User: The target is an HTH TetR-type domain-containing protein from Bacillales, and the binder is a 65-residue minibinder.

Target sequence: MSPREDQQSRKQHILEAAAVLFAERGYYKTTTADVARAVGVTQPYVFHFFKSKEELYLAVLEQASKQIYYAFESVEARPEELKESLGLAFAKLLETHRNEILLVMMSYAIPEPAVREFTRQCFDVVYDRLKARFEQAGFPNPGNEASAFIGTGLVISLSESVGLSKLLPWC

Starting binder: VKSEEARRTLRAALAFIAYAISTSGGADLSPEERRRELRRRARRIFKEHGADFTDEDIDEVLREQ

Backbone model:
Amino acid sequence: MSPREDQQSRKQHILEAAAVLFAERGYYKTTTADVARAVGVTQPYVFHFFKSKEELYLAVLEQASKQIYYAFESVEARPEELKESLGLAFAKLLETHRNEILLVMMSYAIPEPAVREFTRQCFDVVYDRLKARFEQAGFPNPGNEASAFIGTGLVISLSESVGLSKLLPWC
Amino acid sequence: VKSEEARRTLRAALAFIAYAISTSGGADLSPEERRRELRRRARRIFKEHGADFTDEDIDEVLREQ
């Protein structure tokens, strides 16, 4: 493993530990010292990669948002199955990257200006890309479809976070 | 028997399918018709995308309500 690949692997390990701690304890109660302890490294070592808790948190969100963008871009489906196929892609991310995805979906609740701006940009990108997918598939109101899809994702995220499955829209 | 992680994935996927039915004219369906349509779409989508969920898995999650 090259030095660059080894450094990238170490950075990734910090990000993964941070996602768990932020998801378990929330943004305000989590410190970079907590993350360092969880990884088994020193706090100066974490500072080598991330100069603040806010920078670390935004890096976790950024990585998770890219996984969402990629998962949706990778979907190939007929128009009549597009919503369900995108939905399955999101559901699989909740299985494989639960903490990171839930952090993105709940990031609107953190009032810090940098986090709100990142959250705004993230959902702006997701909305535009979903709208484009629905428009290309011939949906008459692609913006409404994008909003409804995001809304469904938020209800699922809430249901998962608090264990309240009756929120889910079955028949 | 599926793991808790797999059941969560299945619940999320079924929620999106149910929402898709509601937004594609499913408002006219009876509750039983909607559940039947949900099962039909789920089987097709899971097969097409290689998701390993059986009819029994689907029915188990649907009974949680």

How does the binder sit?

Expert: Its first helix lies along the target, with Phe16 against target Phe90, Phe149 and Ile156. Its second helix forms salt bridges with target Glu81 and Glu84, and several binder side chains gather around target Trp170. All structures and binding outcomes here come from computation, not measurement. Each design is compared with the template, the best design so far.

User: Do arginine 11 to isoleucine, arginine 34 to leucine and arginine 41 to leucine improve recognition of the target?

Expert: No, predicted recognition worsens greatly. Arg11 loses its place on target Leu168 and Trp170, Arg34 on target Cys171, and Arg41 its salt bridge to target Glu84. The new placement is too uncertain to interpret, and no single substitution can be blamed.

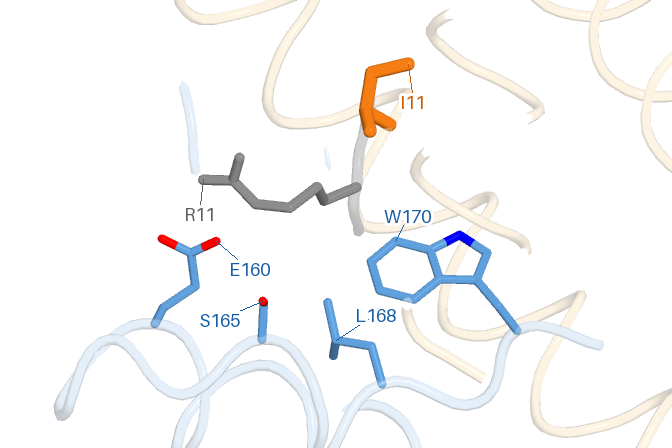
Arginine 11 to isoleucine, overlaid on the template's pose near target Leu168 and Trp170, with the old side chain gray, the new orange and target residues blue. Throughout, dashed lines are the polar contacts of just the one model drawn; the discussion ignores those that don't recur across predictions.

User: Are glutamate 5 to alanine, proline 31 to alanine and arginine 34 to asparagine bad news for binding?

Expert: Neither good nor bad, as predicted. Position 5 only grazes target Glu95, and position 31 makes no lasting contact. Asn34 gives up target Cys171, apparently a dispensable contact.

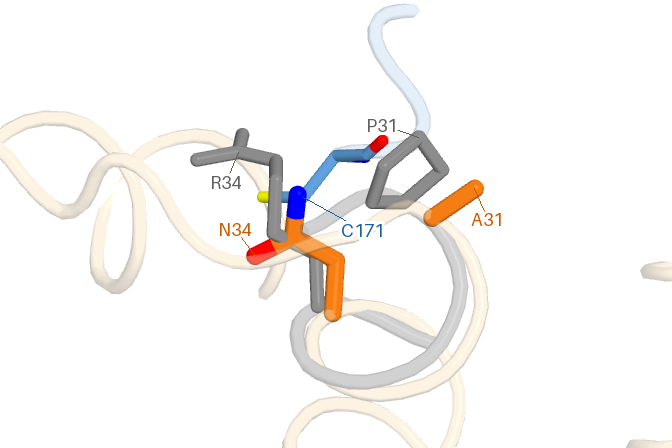
Arginine 34 to asparagine and proline 31 to alanine, with target Cys171.

User: Do leucine 38 to isoleucine, phenylalanine 46 to leucine and glutamine 65 to arginine sacrifice binding strength?

Expert: Yes, predicted strength falls. Ile38 gains packing on target Trp170 while Arg65 leaves it. Leu46 still meets target Leu88, but binder His49 loses its hydrogen bond to target Ser85, so the smaller side chain may support its neighbor less well.

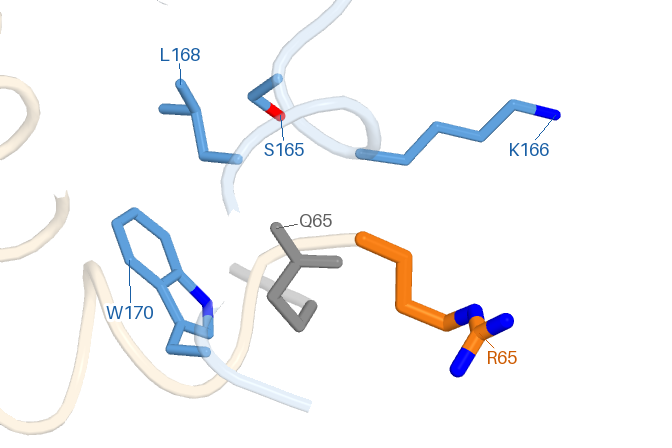
Glutamine 65 to arginine, with target Ser165, Lys166 and Trp170.

User: Gain, loss or no change from glutamate 48 to arginine?

Expert: A predicted gain, and this becomes the template. Glu48 pairs with target Arg78 but sits near the like charge of target Glu81. Arg48 reverses that, packing against Glu81 and forming a salt bridge. Relieving repulsion with Glu81 plausibly outweighs the new repulsion with Arg78.

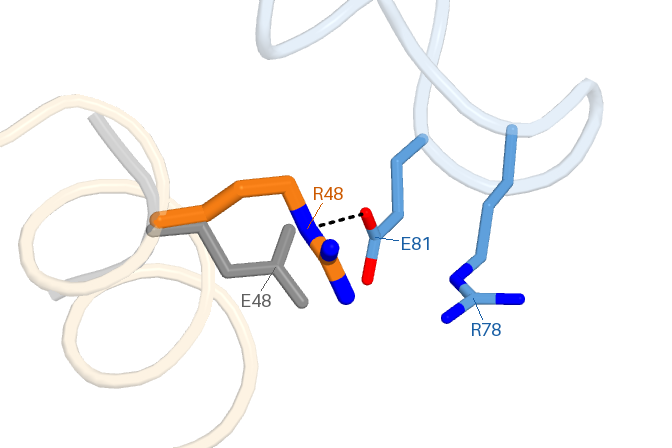
Glutamate 48 to arginine, with target Arg78 and Glu81.

User: Do tyrosine 19 to glutamate, arginine 48 to glutamine and leucine 62 to valine improve recognition?

Expert: No, predicted recognition is about the same. Glu19 gives up tyrosine's packing and its hydrogen bond to target Glu145, Gln48 drops the salt bridge, and Val62 stays on target Trp170. Either those lost contacts matter little or the effects offset one another.

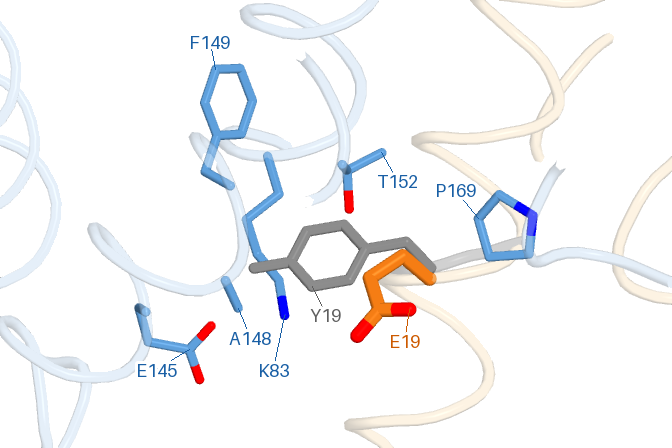
Tyrosine 19 to glutamate, with target Lys83, Glu145 and Ala148.

User: Is leucine 14 to phenylalanine bad news?

Expert: It is predicted to be neutral. Leucine only brushes target Trp170 in this template, whereas phenylalanine packs against it, as binder Leu38 now does. The extra contact brings no evident benefit.

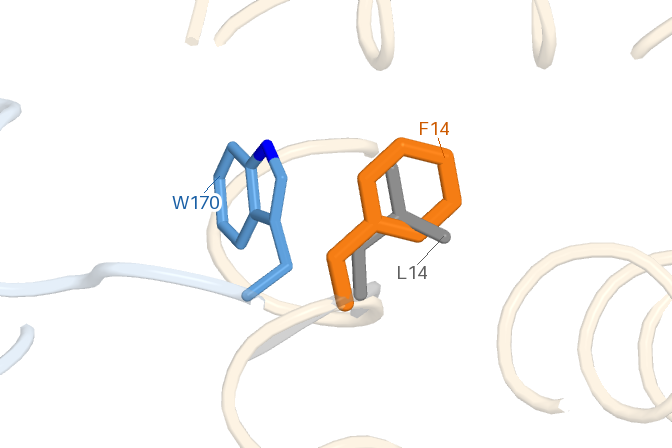
Leucine 14 to phenylalanine, with target Trp170.

User: Does leucine 14 to tyrosine sacrifice strength?

Expert: Yes, predicted strength drops sharply. Tyrosine also packs on target Trp170, so the contacts don't explain it. Since phenylalanine is tolerated, the added hydroxyl may be hard to accommodate in nonpolar surroundings.

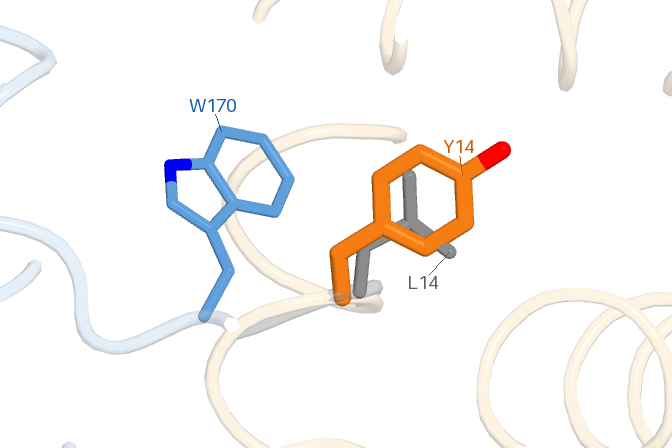
Leucine 14 to tyrosine, with target Trp170.

User: Gain, loss or no change from alanine 20 to glycine, arginine 48 to tryptophan and histidine 49 to asparagine?

Expert: A large predicted loss. Gly20 loses most of alanine's packing on target Lys83 and Glu84, and glycine tends to destabilize helices. Trp48 trades the salt bridge for a hydrogen bond to the backbone of target Glu76. Asn49 keeps its bond to target Ser85 but loses the one to target Lys92. Any of these could contribute.

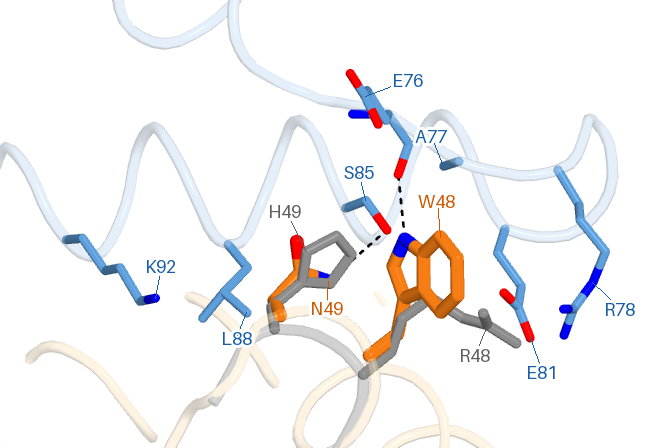
Histidine 49 to asparagine and arginine 48 to tryptophan, with target Glu76, Glu81, Ser85 and Lys92.

User: Do threonine 9 to arginine, threonine 23 to tyrosine and valine 61 to tyrosine improve recognition?

Expert: No, predicted recognition is much worse. Arg9 turns a hydrogen bond with target Glu95 into a salt bridge, and Tyr61 packs on target Trp170. However, Tyr23 swaps a hydrogen bond to target Lys83 for contact with target Ala148, and binder Ala12 leaves target Ile156. The combined bulk may unseat the first helix.

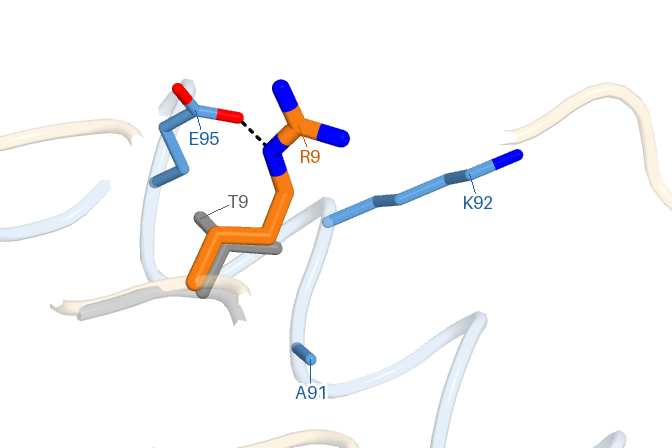
Threonine 9 to arginine, with target Ala91, Lys92 and Glu95.

User: Is glutamine 65 to isoleucine bad news?

Expert: Neither good nor bad in the predictions. The binder's last residue moves from target Cys171 to Trp170, which seems an even exchange.

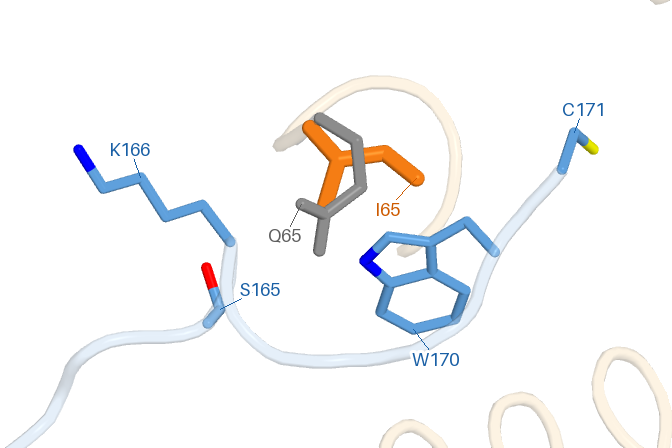
Glutamine 65 to isoleucine, with target Trp170 and Cys171.

User: Do alanine 13 to isoleucine, alanine 15 to glutamate and alanine 51 to valine sacrifice strength?

Expert: Yes, binding is predicted to weaken. Ile13 and Val51 now press on target Leu88, while binder Phe46 loses it and His49 loosens, suggesting crowding. Glu15 also puts a charge against nonpolar target Ile156 and Leu168. These effects cannot be separated.

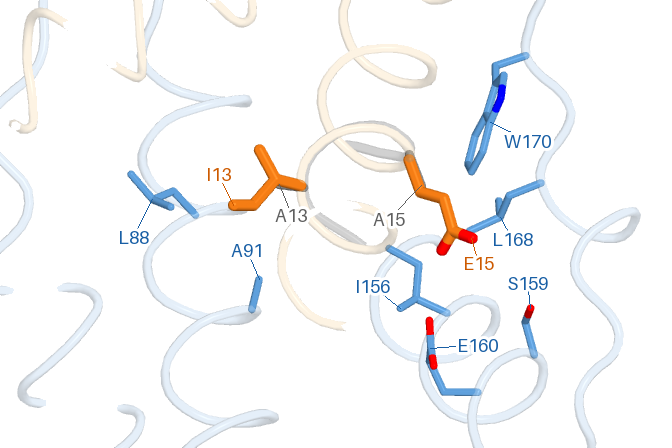
Alanine 15 to glutamate and alanine 13 to isoleucine, with target Leu88, Ile156 and Leu168.

User: Gain, loss or no change from tyrosine 19 to phenylalanine?

Expert: No predicted change. The ring adds packing on target Phe149 and Thr152 but loses the hydrogen bond to target Glu145, so that bond appears unnecessary.

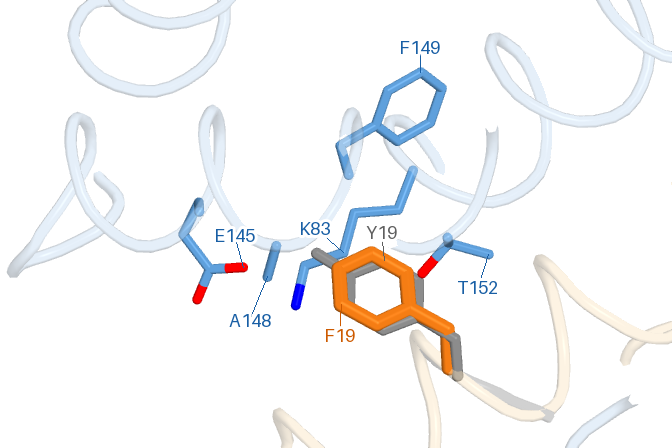
Tyrosine 19 to phenylalanine, with target Glu145, Phe149 and Thr152.

User: Does arginine 8 to tyrosine improve recognition?

Expert: No, predicted recognition worsens. Both side chains pack on target Arg98 and Glu160. Tyrosine avoids repelling Arg98, but arginine's attraction to Glu160 may be worth more.

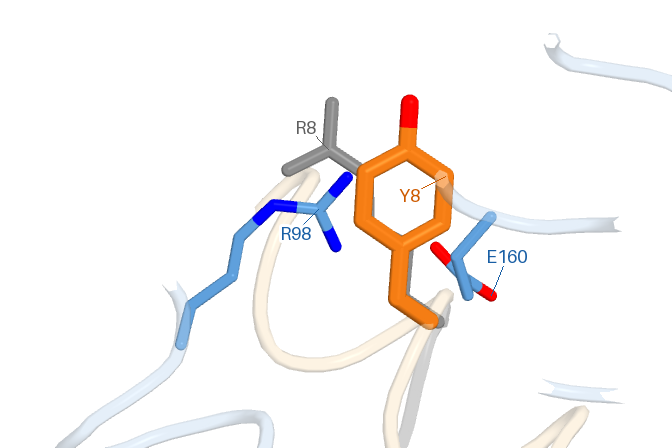
Arginine 8 to tyrosine, with target Arg98 and Glu160.

User: Are glutamate 5 to alanine, serine 22 to isoleucine and serine 24 to aspartate bad news?

Expert: No, they are predicted to be good news, and all three enter the template. Neither serine has a steady target contact. Asp24 forms a salt bridge with target Lys83, despite nearby target Glu84, while Ile22 skims target Pro169 and Ala5 remains peripheral. The bridge is a plausible cause, though no design isolates it.

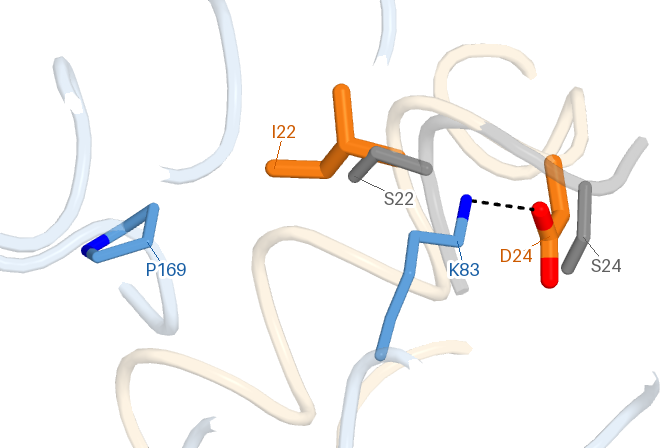
Serine 24 to aspartate and serine 22 to isoleucine, with target Lys83 and Pro169.

User: Does tyrosine 19 to glutamine sacrifice strength?

Expert: No, predicted strength improves, making this the template. Glutamine keeps target Thr152 but releases Ala148. Binder Ala15 gains target Pro169, while binder Arg11 loses a salt bridge to target Glu160. The contacts offer no clear explanation, though a slimmer side chain may let the helix settle.

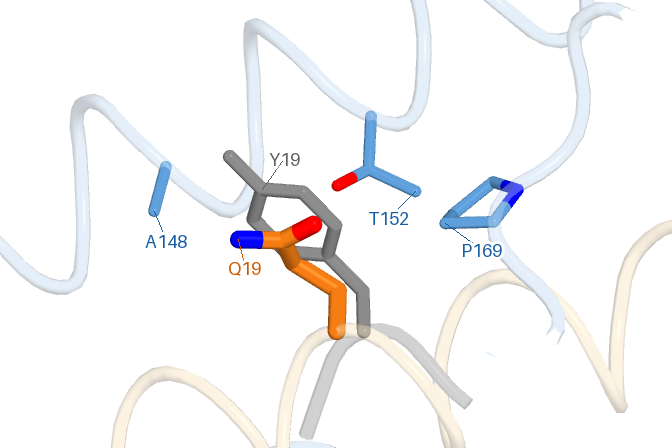
Tyrosine 19 to glutamine, with target Ala148, Thr152 and Pro169.

User: Gain, loss or no change from alanine 13 to histidine?

Expert: A large predicted loss. Alanine hardly reaches the target, whereas histidine packs on target Leu88 and hydrogen-bonds to the backbone of target Glu84. Binder Phe46 loses its packing on Leu88, and His49 on target Ser85. The Ile13 design loses these too, suggesting that bulk here displaces the second helix.

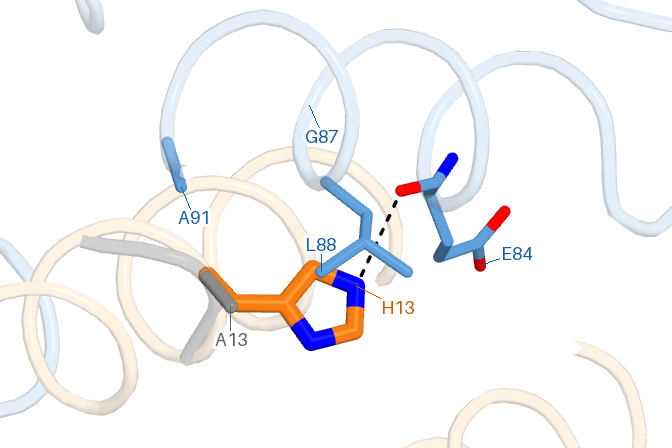
Alanine 13 to histidine, with target Glu84 and Leu88.

User: Does glutamine 65 to arginine, on its own, improve recognition?

Expert: No, predicted recognition is essentially unaffected. Arginine exchanges packing on target Trp170 for hydrogen bonds to the backbone of target Lys166 and Leu168. This hints that the earlier loss with Arg65 arises from Ile38 or Leu46, although the template differs.

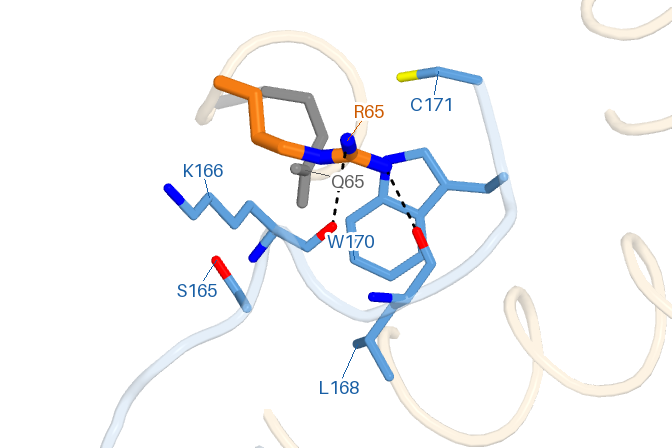
Glutamine 65 to arginine, with target Lys166, Leu168 and Trp170.

User: Which design is best overall?

Expert: The one carrying Ala5, Gln19, Ile22, Asp24 and Arg48. It is predicted to bind far better than the start, with a confidently modelled interface.

Final binder: VKSEAARRTLRAALAFIAQAIITDGGADLSPEERRRELRRRARRIFKRHGADFTDEDIDEVLREQ

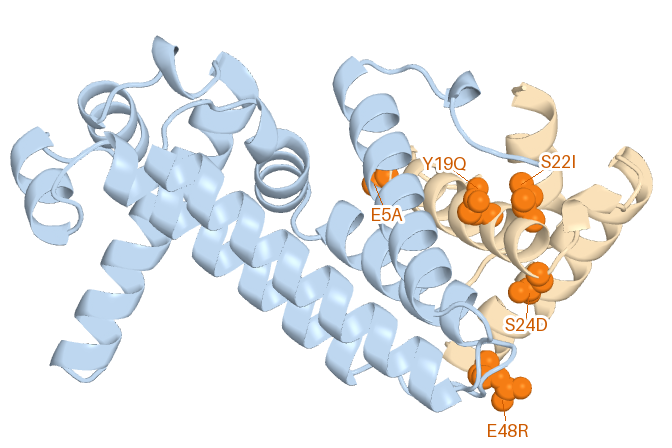
The final complex, with the target pale blue, the binder pale orange and side chains that differ from the start as orange spheres.

User: What does this target want from a binder?

Expert: The predictions favor a closely seated first helix, with small residues at 12, 13, 15 and 20 around Phe16, which fills the target's nonpolar patch. Phe16 is never varied, so its importance is inferred from contacts. Binder Phe46 and His49 cover target Leu88 and Ser85, while Arg11, Leu14, Val61 and Leu62 surround target Trp170.

Around that core, they favor complementary charges: binder Arg8 by target Glu160, Asp24 by target Lys83, Arg41 by target Glu84, and Arg44 and Arg48 by target Glu81. Glutamine does better than tyrosine at 19, and position 65 is tolerant.

They disfavor bulk at 13, tyrosine at 8 or 14, glutamate at 48, and replacing arginines 11, 34 and 41 together with nonpolar residues. Extra packing on target Trp170 brings no predicted gain by itself.